Engineer: The target is the SOS response-associated peptidase YedK from Methanomassiliicoccales, with this sequence: MCGRFSLGLVYGFSTRFGVPEVPELKPRYNIAPFQQVPVIVGGQAKSVRMMRWGLVPHWAKGEEFGLKLINVRSESALEKPMFKPLLNRQRCLVPATGFYEWQKQGPRKRPFHIRVKDQEYFAMAGIFDTWSKEGTDLVTFSILTTAANEAISPIHDRMPVILRPERESDWVSEEVLSADVLSELFQPLPSSSMDAYPVSDMVNDSRADHPDMVVPQRMQQATLF

The starting minibinder is: GPTMIQVLKRAYRQLEELNRDGEEFPDESIEDVKEFLKNLLEEEADRGDEEAKEFLEYIRRNQ

Predicted structure:
Amino acid sequence: MCGRFSLGLVYGFSTRFGVPEVPELKPRYNIAPFQQVPVIVGGQAKSVRMMRWGLVPHWAKGEEFGLKLINVRSESALEKPMFKPLLNRQRCLVPATGFYEWQKQGPRKRPFHIRVKDQEYFAMAGIFDTWSKEGTDLVTFSILTTAANEAISPIHDRMPVILRPERESDWVSEEVLSADVLSELFQPLPSSSMDAYPVSDMVNDSRADHPDMVVPQRMQQATLF
Amino acid sequence: GPTMIQVLKRAYRQLEELNRDGEEFPDESIEDVKEFLKNLLEEEADRGDEEAKEFLEYIRRNQ
């Protein structure tokens, strides 16, 4: 499952995504499920909303439903009645500077931070819904996933659906997108556009947030010492 | 509202119910989601949360 990402920049965010300035936006290096996250929604103009990660459909009996839906598999989402209405009218962009995946190495897991080359920011494809209980609204989202490309498959078999910048407005438009258009948008980014590197295990603590989490881990080599 | 641990426990028990009934979760395998929730509980237990420790013991006994 794709369950952690970074939004480690604030400079240039509004210009990059074509949204109004977001006051009090802070760098975050370890975004985890059930946290409030700045998410971009469309319409005539793109805007930022704070949403909780972990999709709670409007018909759900309780908010814990969201712990089961931090991701949605793009390959079958259109065929599922619970996701089809959201894919039609409730799409969002999830801004990021990188995402994390853990490579299984026997009994241990090694964290990697993964970026898109030449893009300080990128957007993951999301869907959202509003769940209401007794006059209180909870707006939540899930991240769409796809099969890992060759750069990511040695680490994990899934990756987020990442939109090319020129397709971001199509994704958050109010238009119902055809299955063919969705299938094209859901293609994993080419392996040549991805950069993955190991990081320290301080990222394993989901409550910690530190800029060193995105710093490449230097492997100690047997050289002069 | 409910605490994070209460939400985690409730979600896990709902997955156990689906697993017992031989049903599939709509999008992810029940086992992958259960492992994800267990990892979150282990993190809270490592911080000293007694409710998380008790629930992890429950999980271990009911394997």

Where does it sit?

Analyst: Its two helices and their connecting loop cover a site made of target helices, strands and loops. The first helix lies against target Glu64, Leu67 and Lys68, the loop meets Arg73, and the second helix reaches from Met1 and Ile70 to Asp205, Ser206 and Arg207. All structures and outcomes here are computed predictions, untested by experiment.

Engineer: Each step makes one substitution in the incumbent, the best binder so far. Can you tell me whether Phe36Val damages the interface?

Analyst: Yes, predicted binding suffers. Phe36, on the second helix, rests against target Met1, Pro33 and Ile70, whereas the valine variant has no reliable placement. Valine is hydrophobic too, but probably too short to cover this nonpolar patch.

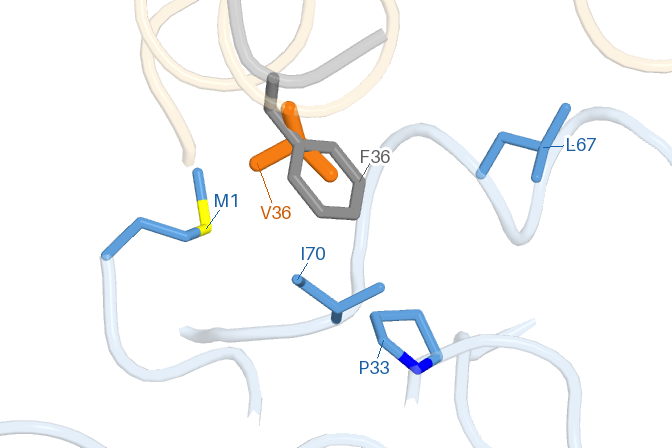
Phe36Val, with the old side chain gray, the new one orange, and target Met1, Pro33, Leu67 and Ile70 blue. Here and below, any dashes link polar atoms that lie close in one sampled model; the discussion ignores those that don't recur across predictions.

Engineer: Does Leu15Glu make the association less stable?

Analyst: Yes, it is modelled as less stable. Leu15, on the first helix, lies against target Lys68, and with glutamate the binder's position becomes uncertain. An acid might seem a natural partner for lysine, but lysine also has a long hydrocarbon stem, which may be what leucine uses.

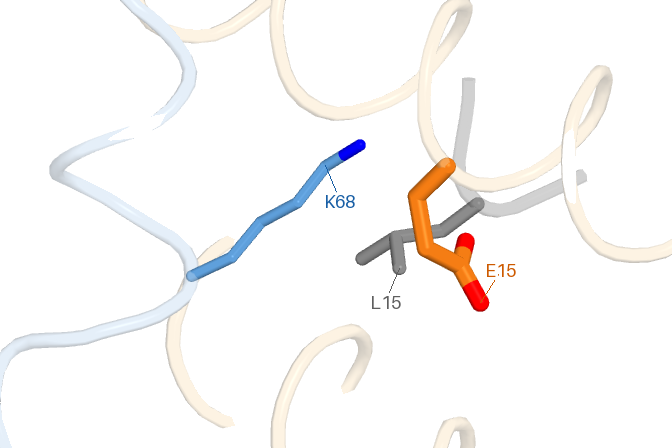
Leu15Glu beside target Lys68.

Engineer: Does Gln14Met undermine what the incumbent does well?

Analyst: Yes, the prediction is that it does. Gln14, on the first helix, hydrogen-bonds to target Glu64 and Lys68, as suits an amide that can both donate and accept. Methionine has similar length without that chemistry, which may be why no dependable complex emerges.

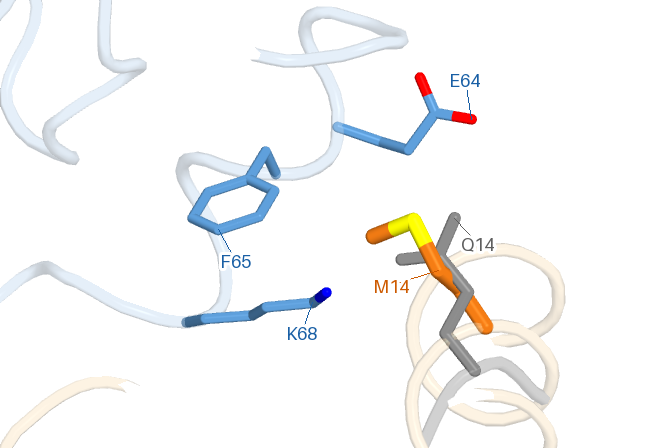
Gln14Met with target Glu64, Phe65 and Lys68.

Engineer: Is binding gained or reduced with Arg47Glu?

Analyst: Reduced, as computed. Arg47, on the second helix, forms a salt bridge with target Asp205 while lying against the like-charged Arg207. The glutamate variant cannot be placed with confidence. Reversing the charge might suit Arg207, but presumably turns attraction to Asp205 into repulsion.

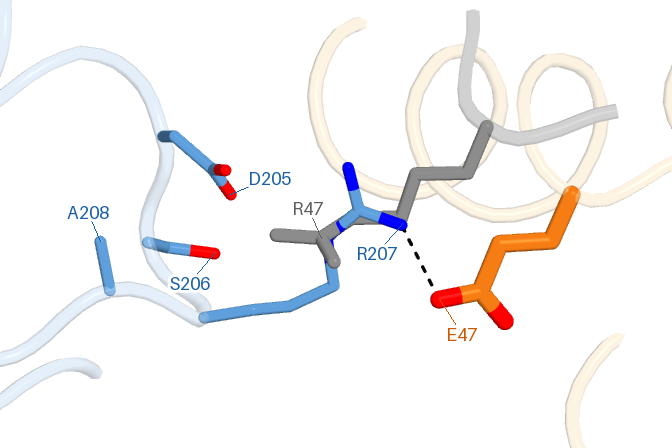
Arg47Glu with target Asp205, Ser206, Arg207 and Ala208.

Engineer: Report the expected outcome of Asn39Tyr relative to the incumbent.

Analyst: Binding is expected to be impaired. Asn39, on the second helix, only grazes target Lys109, and the tyrosine variant has no trustworthy arrangement. The ring may be too bulky here, but so faint a contact doesn't explain the loss.

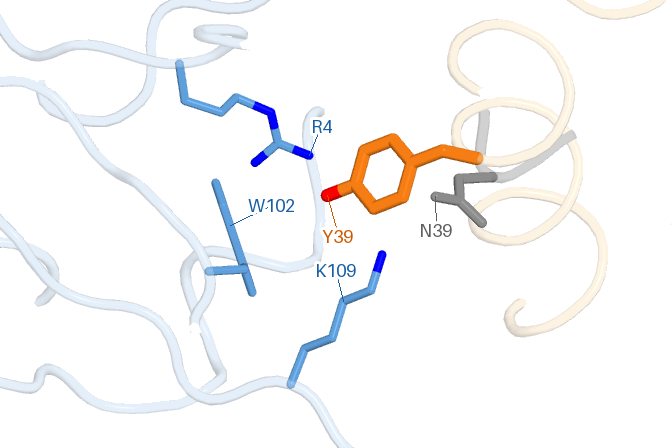
Asn39Tyr near target Arg4, Trp102 and Lys109.

Engineer: Would Asp32Glu damage the interface?

Analyst: No, predicted binding holds. Asp32, on the second helix, just brushes target Met1, while the longer glutamate reaches Arg73 for a salt bridge. That brings no clear advantage, perhaps because water competes for both charges, so the incumbent keeps aspartate.

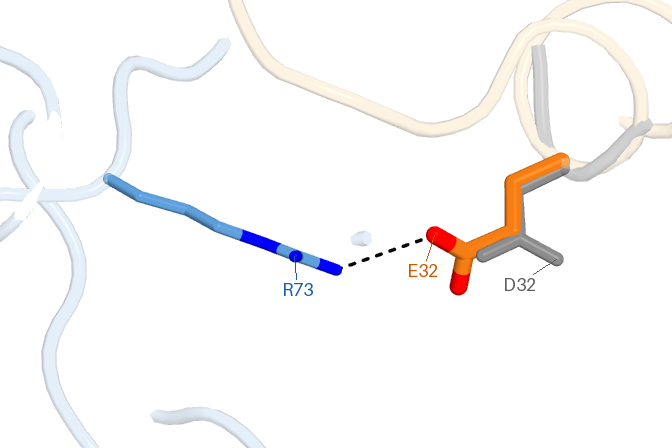
Asp32Glu beside target Arg73.

Engineer: Is the association less stable with Glu43Arg?

Analyst: Yes, its computed stability falls. Glu43, on the second helix, sits against target Ser206 and hydrogen-bonds to both its backbone and side chain, despite the acidic Asp205 nearby. Arginine leaves the complex poorly defined. It cannot accept hydrogen bonds as a carboxylate does, which probably outweighs any relief of repulsion.

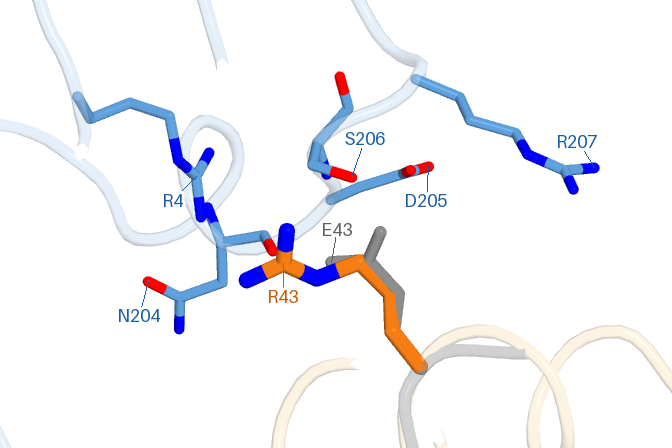
Glu43Arg laid onto the earlier design's pose, with target Arg4, Asp205, Ser206 and Arg207.

Engineer: Does Phe25Tyr undermine the incumbent's strengths?

Analyst: No, it is predicted to keep pace. In the binder's loop, Phe25 touches target Lys68 and Leu69, while tyrosine retains only Lys68. Either ring appears adequate, and phenylalanine stays.

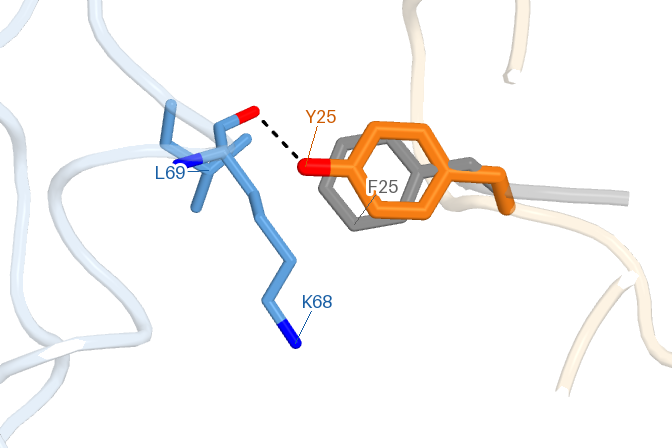
Phe25Tyr with target Lys68 and Leu69.

Engineer: With Glu43Lys, is binding gained or reduced?

Analyst: Reduced, in the prediction. Glutamate's hydrogen bonds to target Ser206 give way to a complex with no clear geometry. Since lysine and arginine both fare worse, accepting a hydrogen bond seems more valuable here than complementing the charge of target Asp205.

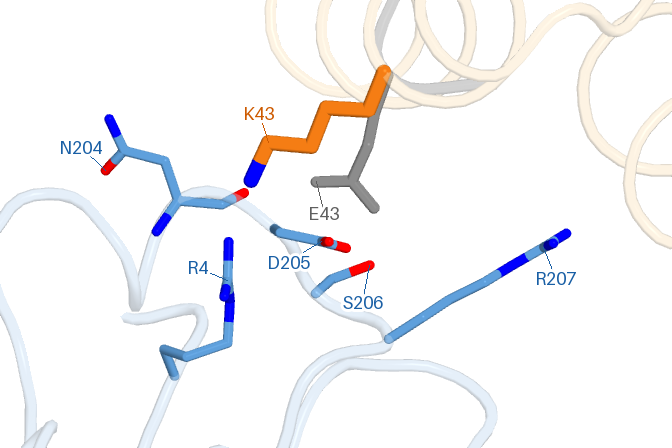
Glu43Lys laid onto the earlier design's pose, with target Arg4, Asp205, Ser206 and Arg207.

Engineer: What is the expected outcome of Asp27Gly?

Analyst: Predicted binding improves, and this becomes the incumbent. Asp27, in the loop, contacts target Val72, Arg73 and Phe83 and hydrogen-bonds to the Arg73 backbone. Glycine instead bonds to Arg73 through its own backbone. Binder Glu28 gains contact with target Asn71 and a hydrogen bond to Thr145, while binder Pro26 loses its backbone bond to target Lys80. Glycine's flexibility plausibly lets the loop settle more comfortably.

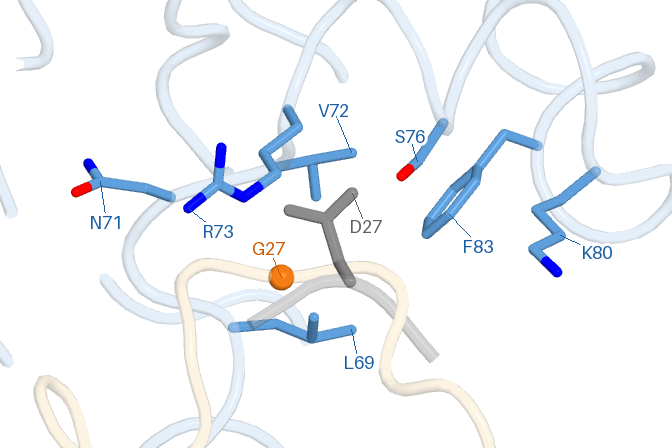
Asp27Gly among target Asn71, Val72, Arg73, Lys80 and Phe83.

Engineer: With Gly27 in place, does Gln14Met damage the interface?

Analyst: Yes, modelled binding suffers again. Methionine keeps glutamine's packing against target Glu64 and Lys68 but loses the hydrogen bonds to both. A new contact between binder Glu43 and target Asp205 doesn't compensate. Because the packing survives, the amide's polar bonds look like the important part.

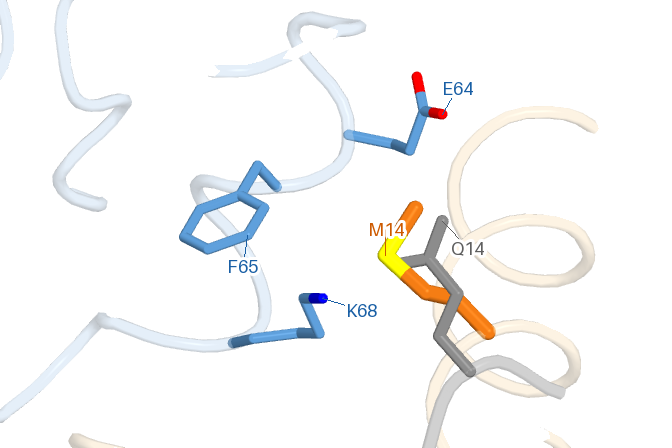
Gln14Met beside target Glu64, Phe65 and Lys68.

Engineer: Does Leu37Phe make the association less stable?

Analyst: Yes, lower stability is predicted. At this second-helix position, leucine and phenylalanine both lean on target Leu67, so the contacts alone offer no explanation. The broader, rigid ring may fit less well.

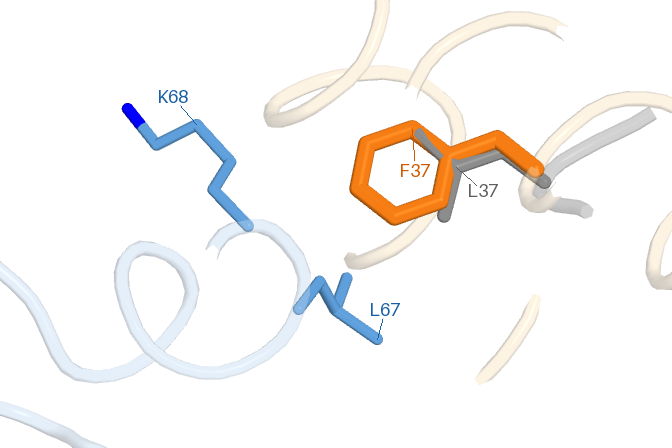
Leu37Phe with target Leu67 and Lys68.

Engineer: Does Arg47Tyr undermine what the incumbent achieves?

Analyst: No, it builds on it with a large predicted gain, and joins Gly27 in the incumbent. Tyrosine replaces the salt bridge to target Asp205 with a hydrogen bond and lies against both Asp205 and Arg207. A neutral, polar ring can presumably engage both charges while repelling neither.

The binder's loop adjusts too. Phe25 meets target Phe65, and the Gly27 backbone hydrogen-bonds to target Ser76 and the Arg73 backbone, while binder Glu28 gives up target Asn71 and Thr145.

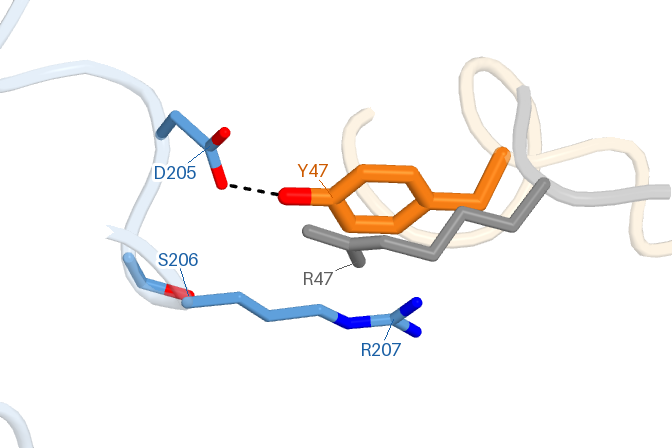
Arg47Tyr with target Asp205, Ser206 and Arg207.

Engineer: Is binding gained or reduced with Leu15Trp?

Analyst: Greatly reduced, as modelled. Where leucine rests on target Lys68, tryptophan makes no lasting target contact. Binder Phe36 picks up target Leu67, but binder Glu28 loses its packing against target Arg73. Together with the glutamate result, this suggests a need for a nonpolar side chain of moderate size.

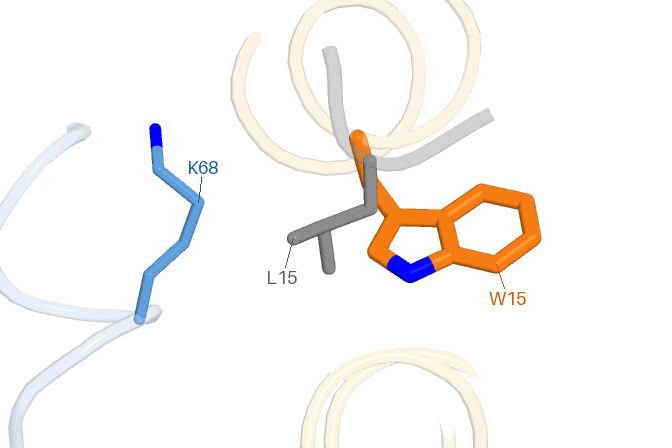
Leu15Trp beside target Lys68.

Engineer: Give the expected outcome of Val7Leu against the incumbent.

Analyst: Binding is expected to improve, and Leu7 is carried forward. Val7, on the first helix, touches target Glu64 and Leu67. Leucine keeps Glu64 and exchanges Leu67 for Phe34 and Glu63. Its extra reach probably buries more surface, including part of the target's aromatic ring.

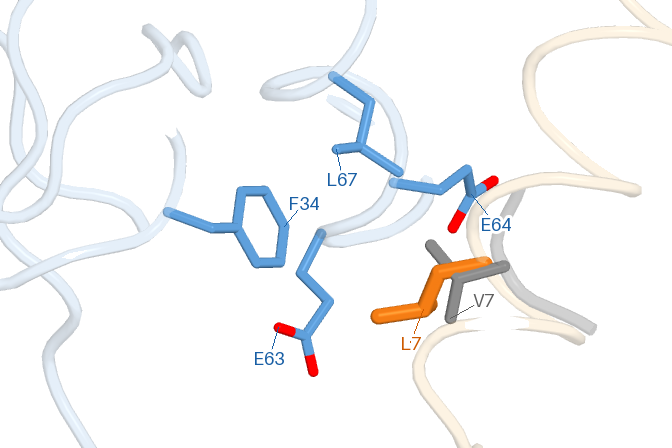
Val7Leu with target Phe34, Glu63, Glu64 and Leu67.

Engineer: Can you say whether Glu44Asp damages the interface?

Analyst: No, computed binding holds. Both acids form a salt bridge from the second helix to target Arg207, so the shorter reach appears sufficient. The incumbent retains Glu44.

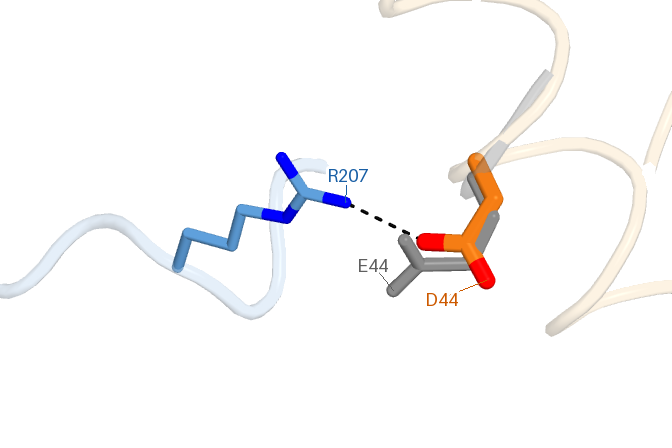
Glu44Asp beside target Arg207.

Engineer: Does Leu37Tyr make the association less stable?

Analyst: Yes, it is predicted to be far less stable. Tyrosine keeps leucine's contact with target Leu67, adds Phe34 and Lys68, and hydrogen-bonds to the backbones of Leu67 and Lys68. However, binder Leu7 trades target Glu63 and Glu64 for Leu67, binder Leu8 trades target Leu67 for Phe34, and binder Gln14 gains packing against target Glu64. The ring may push the first helix out of position. Both aromatic replacements fare worse than leucine, so added contacts need not mean a better fit.

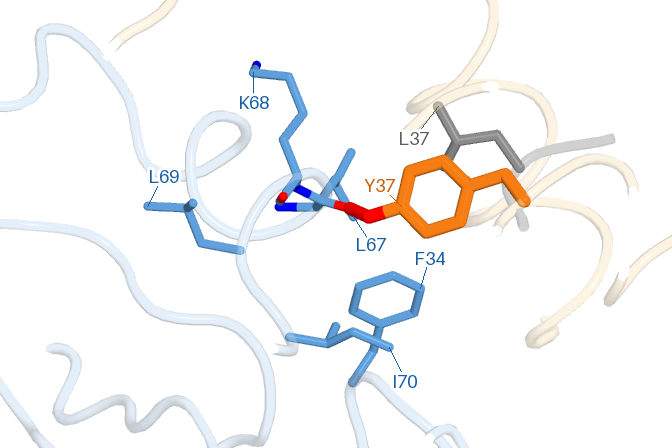
Leu37Tyr among target Phe34, Leu67, Lys68, Leu69 and Ile70.

Engineer: Which design ranks best overall?

Analyst: The one combining Val7Leu, Asp27Gly and Arg47Tyr. Its interface is confidently modelled, and its predicted binding is far better than the starting design's. Its sequence is: GPTMIQLLKRAYRQLEELNRDGEEFPGESIEDVKEFLKNLLEEEADYGDEEAKEFLEYIRRNQ

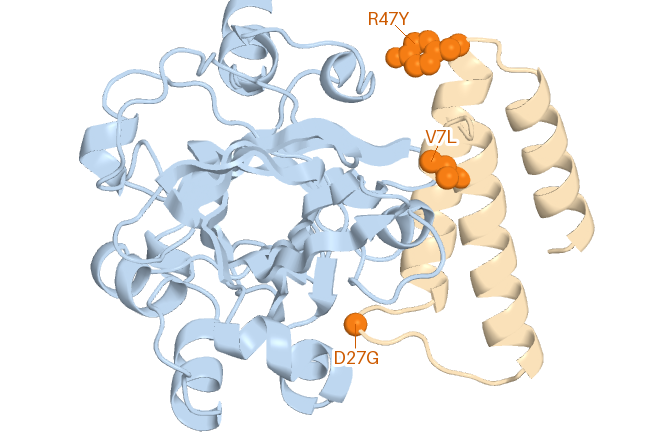
The final complex, with the target pale blue, the binder pale orange, and Val7Leu, Asp27Gly and Arg47Tyr marked by orange spheres.

Engineer: What does this target want from a binder?

Analyst: The predictions favor nonpolar side chains of well-matched size: leucine at binder position 7 reaching target Phe34, leucines at 15 and 37 against target Lys68 and Leu67 respectively, and phenylalanine at 36 over target Met1, Pro33 and Ile70. In the loop they favor glycine at 27, whose backbone bonds to target Arg73 and Ser76.

They also favor specific hydrogen-bonding partners: binder Gln14 for target Glu64 and Lys68, binder Glu43 for target Ser206, and binder Tyr47 for target Asp205, beside Arg207. Either acid serves at binder positions 32 and 44, and either phenylalanine or tyrosine at 25.

They argue against shrinking position 36 to valine, putting aromatic rings at 15, 37 or 39, replacing the amide at 14 with methionine, or placing an acid at 15 or 47 or a positive charge at 43.